# Designing a nanobody against a thioesterase domain-containing protein from *Fructilactobacillus lindneri*

The target is a thioesterase domain-containing protein, or possibly one domain of it, from the bacterium *Fructilactobacillus lindneri*. The binder is a nanobody, a single antibody domain that reaches its target mainly through three loops, CDR1, CDR2 and CDR3. Residues are numbered sequentially along each chain as shown.

Target sequence: MNLIDLFNIKTELLTPAKVILTMEIKSEHQQPYGLMHGGISCVLAETAASLGANQNLDSSKQVAVGLDIQTTHLRPMKLGQLNVTAIPVKIGQQVQTWQVKIFHHDRQISESNVNLFNQMI

Starting nanobody sequence: QVQLQESGGGLVQAGGSLRLSCAASGTIISISWSGWYRQAPGKERELVASINKYGKTFYADSVKGRFTISRDNAKNTVYLQMNSLKPEDTAVYYCAVIRLRGGDNVEYTEYWGQGTQVTVSS

Predicted structure:
């Protein structure tokens, strides 16, 4: 079982220009004080950016791999559905930069910038 | 501008097959992604299948194993082969394409067709 299956992350849209994921936050995703663990936002941002980045690559020649991620936690989250939207900021020959925003309804939970390296294979 | 024309819809009995086509015309440019959406009465539009310029496909769970998306780059046409059709597949089917320019300032444009009706009778 991989992490995507474990968290039941669902892909709603997958294009080279936009990725939308959803995830239902349940008690097993919470840290000890009853709020969603902030690392969940990082997992979702990395996942969305990686999926989108690979839409811009020929998978027979390159794969996008994570280089770094910076996440700002804006609001607490307890339970319910997250909506994850990733858009590209830069699609370079060696590096791509994606911006990922995570919402619960109209409340923005986090914002991330994800850099990925287009690794030759 | 790019114009998209869907064709191939119609009435078919459950268990039957249809092949939808989406032909792109006008200023023909590099298409980065093509997709088929559907919208049944009273429901939200949903992505059914897509294919990017490298041939990578995506399918909604409800159609996996029954629908196949493909494209002919020489004709600027994307196809949706729909087999083992069910009454639940009844919807207006829309073609959409994305043209994307990468680099330091990413730009993209999304184009939509007007839709073609698919009706699957019991």
């Amino acid at each position: 079982m991989n992490l995507i299956d474990l968290f039941n992350i669902k892909t709603e849209l997958l294009t080279p220009a936009k990725v939308i994921l959803t995830m239902e936050i349940k008690s097993e995703h919470q840290q000890p004080y009853g709020l969603m663990h902030g690392g969940i936002s990082c997992v979702l941002a990395e996942t969305a950016a990686s999926l989108g980045a690979n839409q811009n690559l020929d998978s027979s020649k390159q794969v996008a791999v994570g280089l770094d991620i910076q996440t700002t936690h804006l609001r607490p989250m307890k339970l319910g559905q997250l909506n994850v939207t990733a858009i590209p900021v830069k699609i370079g020959q060696q590096v791509q930069t994606w911006q990922v925003k995570i919402f619960h309804h109209d409340r923005q939970i986090s914002e991330s910038n994800v850099n990925l390296f287009n690794q030759m294979i | 501008q790019v114009q998209l024309q869907e064709s191939g819809g119609g009435l078919v009995q459950a268990g039957g097959s249809l092949r939808l086509s989406c032909a792109a015309s006008g200023t023909i440019i590099s298409i980065s992604w093509s997709g088929w959406y559907r919208q049944a009465p009273g429901k939200e539009r949903e992505l059914v299948a897509s294919i990017n310029k490298y041939g990578k496909t995506f399918y909604a769970d409800s159609v996996k194993g029954r629908f196949t998306i493909s494209r002919d780059n020489a004709k600027n046409t994307v196809y949706l082969q729909m087999n083992s059709l069910k009454p639940e597949d009844t919807a207006v089917y829309y073609c959409a394409v994305i043209r994307l320019r990468g680099g330091d300032n990413v730009e993209y444009t999304e184009y939509w067709g007007q839709g073609t009706q698919v009706t699957v009778s019991s």

The site poses a mixed chemical problem. Two strand segments of the target, T11 to T15 and P88 to I91, offer mostly nonpolar side chains, and P16 and A17 extend that surface into a loop. K90 places a positive charge among them. To one side lies a more polar patch: N54, Q55 and N56 at a helix, then L57 and D58 in a loop. A binder has to cover the greasy surface, satisfy the polar groups it buries, and answer the lysine.

The starting nanobody does this with W33 in CDR1, Y54 and F58 in CDR2, and a long CDR3 in which L100 and V106 cover nonpolar surface while D104 forms a salt bridge with K90. No experiment stands behind what follows: the structures are modelled, and each effect is called from how a structure predictor rates the interface.

Each design below changes one binder residue in the current lead, which at first is the starting nanobody.

## G103S

G103 sits in CDR3, and this replacement gives it a small polar side chain. Predicted affinity is lower than for the current lead, so glycine stays. In the lead, the backbone of G103 hydrogen-bonds with the backbone of target residue I91. With serine, that bond is gone and position 103 has no lasting contact with the target. Nearby, L100 also loses its contact with I91, while F58 gains L14 and V106 gains V89. A likely reason for the drop is that the new contacts do not make up for the lost backbone bond.

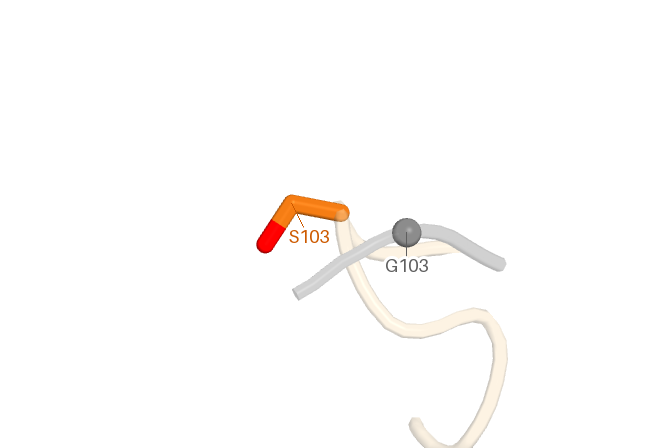
Close-up of G103S, with the old side chain in gray and the new one in orange; target residues are blue where drawn, but none is close enough here. Only one of the repeated predictions is pictured each time, with dashes for its possible hydrogen bonds; the text follows the consensus of the predictions, so the two can differ.

## W33I

W33 is in CDR1, and here isoleucine takes the place of tryptophan. The replacement is predicted to be severely damaging, and the lead is unchanged. The tryptophan side chain does two jobs: it hydrogen-bonds to the backbone of the target's L14, and it lies against T15 and P16. With isoleucine, the model no longer settles on a reliable way for the two proteins to bind. Isoleucine is nonpolar but smaller, and its side chain cannot form a hydrogen bond, so it probably can do neither job well enough.

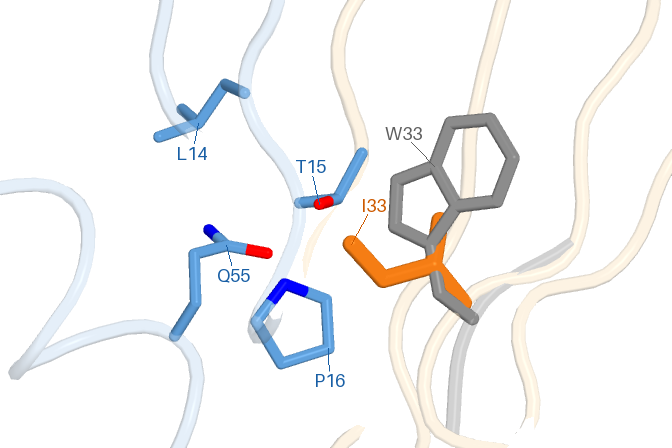
Close-up of W33I, with target residues L14, T15, P16 and Q55.

## G102P

G102 is the CDR3 neighbor of G103, and the replacement is proline. Predicted affinity is higher, and G102P becomes part of the current lead. Glycine has no side chain to offer and makes only marginal contact with the target's I91. Proline rests against that isoleucine. The gain plausibly comes from adding nonpolar surface beside a nonpolar target residue. Proline is also more rigid than glycine, but the contacts cannot show whether that matters here.

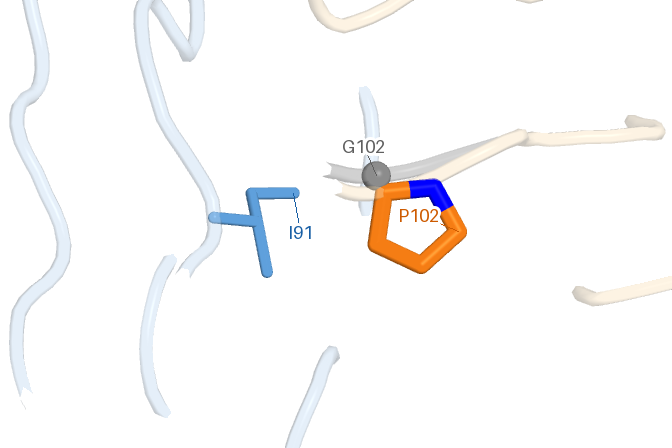
Close-up of G102P, with target residue I91.

## N52T

N52 belongs to CDR2 and faces the polar patch of the target. Threonine replaces asparagine, now in the background of P102. The change is expected to enhance affinity, and T52 joins P102 in the current lead. Asparagine hydrogen-bonds to Q55 of the target; threonine gives up that bond and packs against the same residue instead. This is a reminder that a hydrogen bond is not automatically worth more than a snug contact. Threonine's methyl group may suit the nonpolar part of the glutamine side chain, though the contacts alone do not prove that this is the cause.

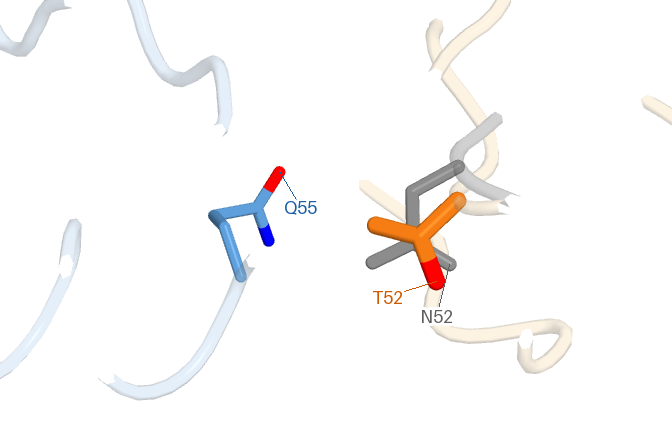
Close-up of N52T, with target residue Q55.

## G103V

Position 103 in CDR3 comes up again, this time with valine, a branched nonpolar side chain. Predicted affinity is far lower, and the lead keeps its glycine. The backbone hydrogen bond with I91 disappears once more, and valine itself scarcely meets that residue. Two neighbors suffer as well: L100 loses A17, and P102 loses I91. As with serine, a side chain at this position coincides with the loss of the backbone bond. The bulkier valine probably disturbs the loop more.

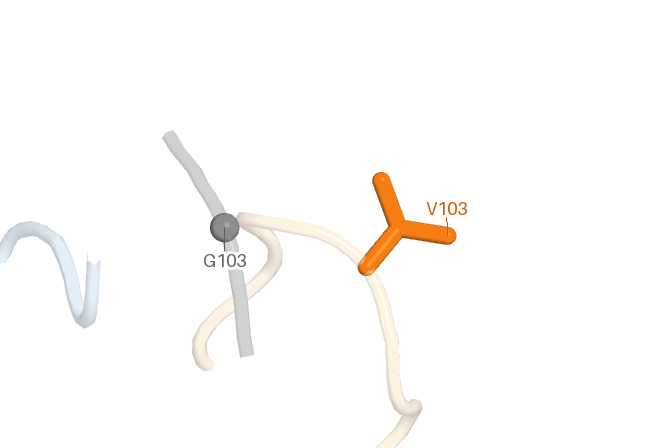
Close-up of G103V, in which no target residue is close enough to be drawn.

## Y54N

Y54 lies in CDR2, over the edge of the target's polar patch. Asparagine replaces the tyrosine, exchanging a large aromatic ring for a short polar side chain. The replacement is expected to reduce affinity, and Y54 remains in the lead. Tyrosine spans N56, L57 and D58, whereas asparagine keeps only D58. The loss of covered surface is the simplest explanation: asparagine matches the polarity of the patch but is too small to reach across it.

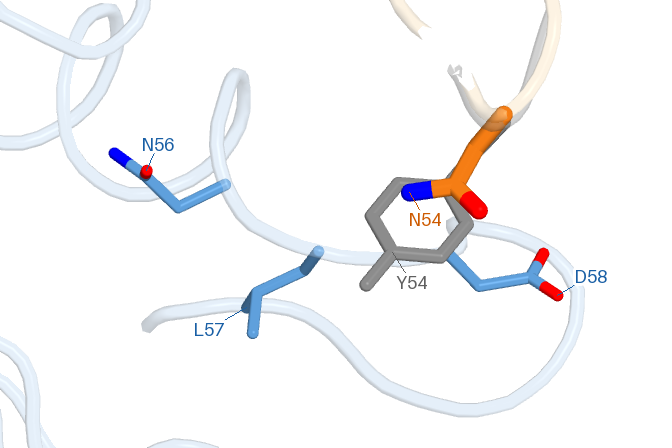
Close-up of Y54N, with target residues N56, L57 and D58.

## V106D

V106 sits late in CDR3 and packs against P88, K90 and I91. Aspartate puts a negative charge in its place. Predicted affinity is lower, so valine stays. On paper the replacement has attractions, since aspartate still lies against the positively charged K90 and its side chain hydrogen-bonds to the backbone of I91. But contact with P88 is lost, and elsewhere Y54 loses N56 while L100 loses both P16 and A17. A charged group is probably costly to bury beside nonpolar residues, and K90 already has a partner in D104.

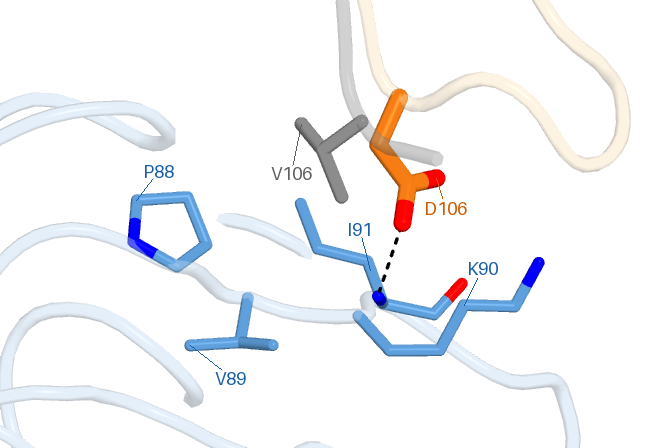
Close-up of V106D, with target residues P88, V89, K90 and I91.

## V106I

The same CDR3 position now receives isoleucine, which is valine with one more carbon. Predicted affinity is essentially unchanged, and the lead stays as it is. Isoleucine keeps all three of valine's contacts, P88, K90 and I91, and adds V89; D104 also packs against K90 in addition to its existing role there. More contacts do not bring a better prediction in this case. Valine perhaps already fills most of the useful space.

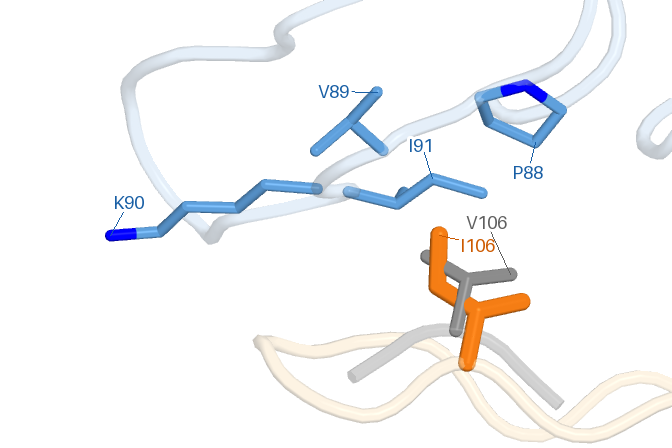
Close-up of V106I, with target residues P88, V89, K90 and I91.

## R99E

R99 is in CDR3, between two residues that do touch the target, I98 and L100. Glutamate replaces arginine, reversing the charge. The replacement is predicted to be tolerated, with no meaningful change, and R99 is retained. Neither side chain has a lasting contact with the target. That is probably why even a full charge reversal matters so little: the position seems to lie outside the working interface.

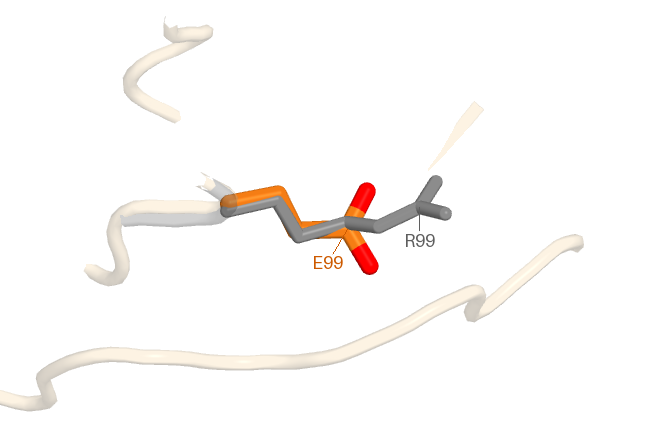
Close-up of R99E, in which no target residue is close enough to be drawn.

## I98L

I98, also in CDR3, packs against T15 of the target. Leucine has the same number of carbons but branches at a different point. Predicted affinity stays about level, and the lead keeps isoleucine. The contact moves: leucine rests on A17 instead of T15. One modest nonpolar contact is exchanged for another, which fits the lack of any clear effect.

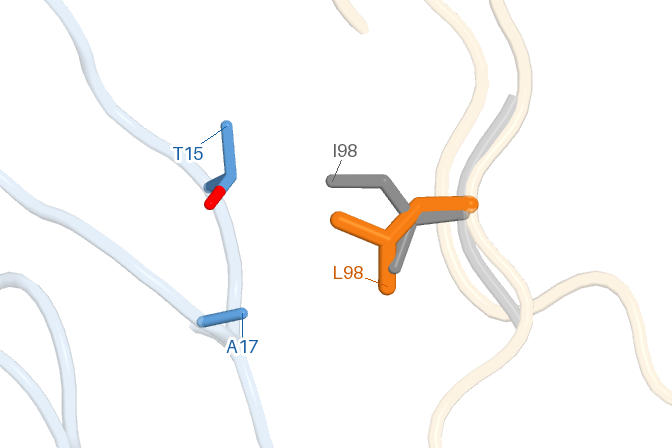
Close-up of I98L, with target residues T15 and A17.

## I98F

At the same position, phenylalanine brings an aromatic ring and considerably more bulk. This replacement is predicted to be strongly damaging, and isoleucine stays in the lead. Phenylalanine still packs against T15, so the direct contact survives. What is lost is a contact further away, between the binder's framework residue Y37 and the target's L13. The ring may be too large for this spot and push neighbors aside, but the listed contacts explain only part of so large a drop.

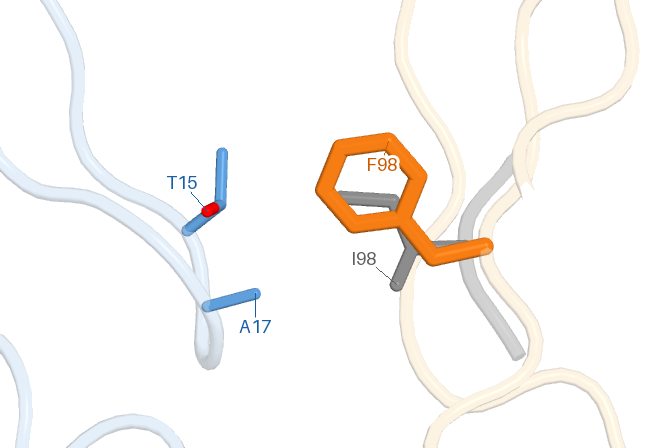
Close-up of I98F, with target residues T15 and A17.

## Y54F

Back in CDR2, phenylalanine replaces Y54, removing the hydroxyl group and keeping the ring. Predicted affinity is about the same, and tyrosine remains. Phenylalanine packs against N56, L57 and D58 just as tyrosine does. Set beside the asparagine variant, this suggests that the ring does most of the work here and that the hydroxyl adds little.

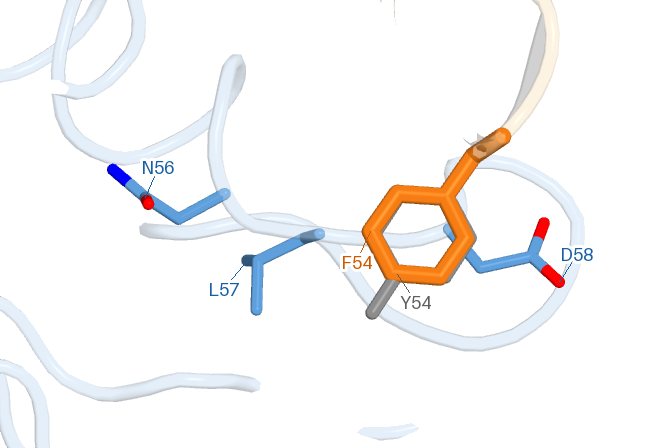
Close-up of Y54F, with target residues N56, L57 and D58.

## W33F

W33 in CDR1 is tested with phenylalanine, which is aromatic like tryptophan but smaller and without a polar group. Predicted affinity falls steeply, and tryptophan is kept. Again the model finds no dependable binding arrangement, so there are no new contacts to interpret. The side-chain hydrogen bond to the backbone of L14 is one thing phenylalanine cannot supply, and aromatic character alone is evidently not enough for the prediction.

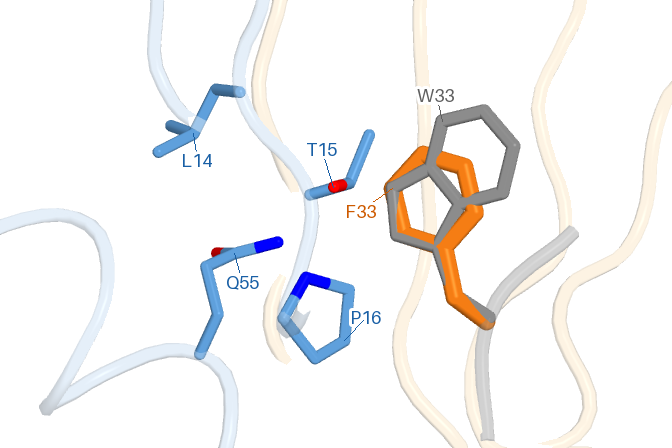
Close-up of W33F, with target residues L14, T15, P16 and Q55.

## F58W

F58, near the end of CDR2, packs in the current lead against T11 and L14. Tryptophan offers a larger aromatic surface. The replacement is predicted to be neutral, and phenylalanine stays. Tryptophan keeps both contacts and adds none, while Y54 loses its hold on N56. Phenylalanine probably covers this small patch well enough already.

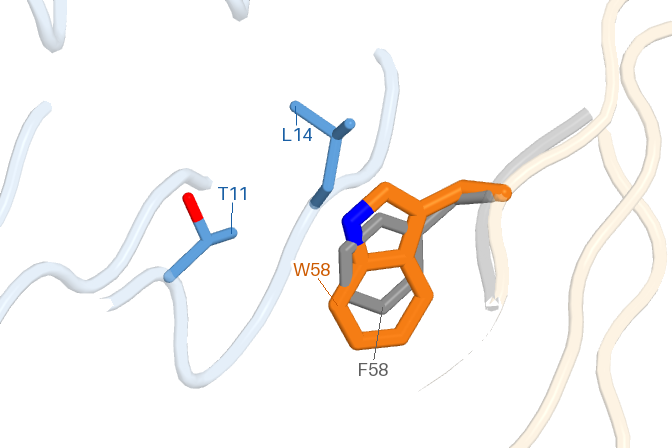
Close-up of F58W, with target residues T11 and L14.

## Y108L

Y108 lies toward the end of CDR3 and packs against A17 of the target. Leucine keeps the nonpolar character but gives up both the ring and the hydroxyl. A large loss of affinity is predicted, and tyrosine stays. The model cannot place this variant on the target with any confidence. A single contact with a small alanine hardly accounts for such an effect, so Y108 may also help to hold CDR3 in shape, which the contacts cannot confirm.

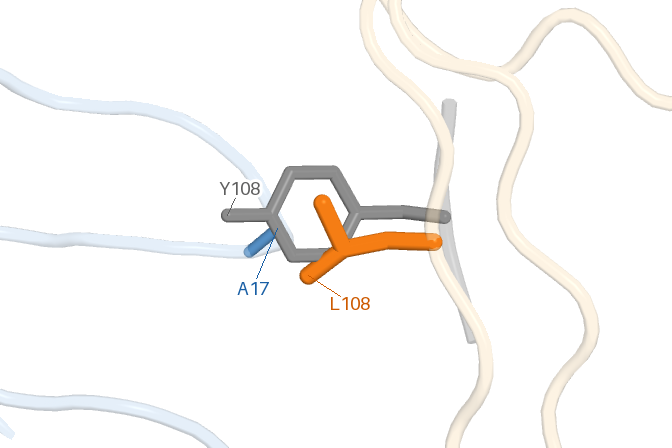
Close-up of Y108L, with target residue A17.

## W33Y

Tyrosine is the next replacement at W33, combining an aromatic ring with a polar hydroxyl. It too is predicted to be highly damaging, and the lead keeps tryptophan. Tyrosine still packs against T15 and P16, but the hydrogen bond to the backbone of L14 is missing, and framework residue L47 loses its contact with L13. Since the packing persists while the prediction collapses, the hydrogen bond is likely to be an important part of what tryptophan provides.

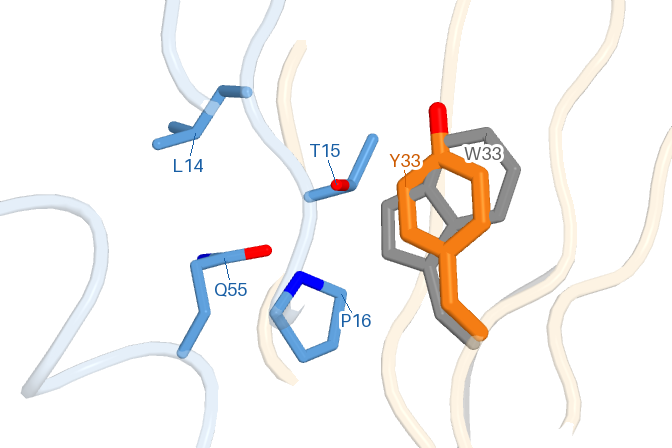
Close-up of W33Y, with target residues L14, T15, P16 and Q55.

## The final design

The best design carries two replacements, G102P and N52T. Its predicted affinity is much higher than that of the starting nanobody, and the model is confident in the interface.

Final nanobody sequence: QVQLQESGGGLVQAGGSLRLSCAASGTIISISWSGWYRQAPGKERELVASITKYGKTFYADSVKGRFTISRDNAKNTVYLQMNSLKPEDTAVYYCAVIRLRPGDNVEYTEYWGQGTQVTVSS

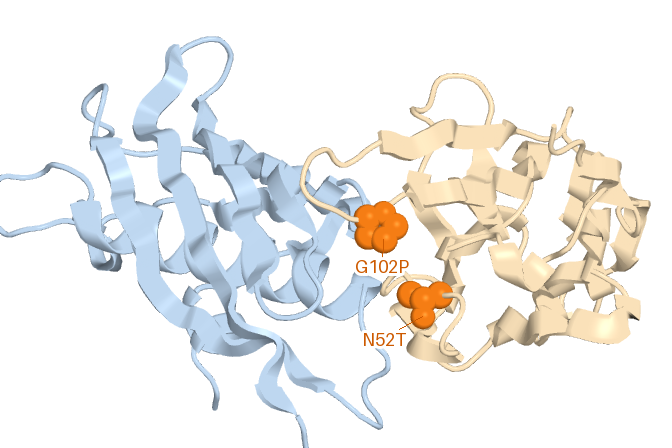
The whole final complex, with the target in pale blue, the binder in pale orange, and the side chains that differ from the start, T52 and P102, as orange spheres.

## What this target wants from a binder

The predictions favor a binder that covers the target's nonpolar strands closely and spends its polar groups sparingly. W33 is the most demanding position tested: isoleucine, phenylalanine and tyrosine all fail badly there, so keep a side chain that is large and aromatic and also hydrogen-bonds to the backbone of L14.

Around I91, the predictions favor proline at 102 for nonpolar contact and glycine at 103, where both serine and valine cost the backbone bond. Position 106 wants a branched nonpolar side chain; valine and isoleucine serve equally, while aspartate does not, despite the nearby lysine. D104 already pairs with K90, although no replacement tests how much that salt bridge is worth.

Facing T15 and A17, position 98 accepts isoleucine or leucine but not the bulk of phenylalanine. Y108 should stay in preference to leucine, for reasons the contacts leave open. Over the polar patch, position 54 needs an aromatic ring, with or without a hydroxyl, and position 52 does better with threonine against Q55 than with asparagine. Position 58 takes either phenylalanine or tryptophan, and position 99 appears free to vary, at least between arginine and glutamate.

The things to avoid are side chains at 103, buried charge at 106, excess bulk at 98, and any trade at 33 that gives up the hydrogen bond. Whether these preferences hold for real molecules remains to be tested.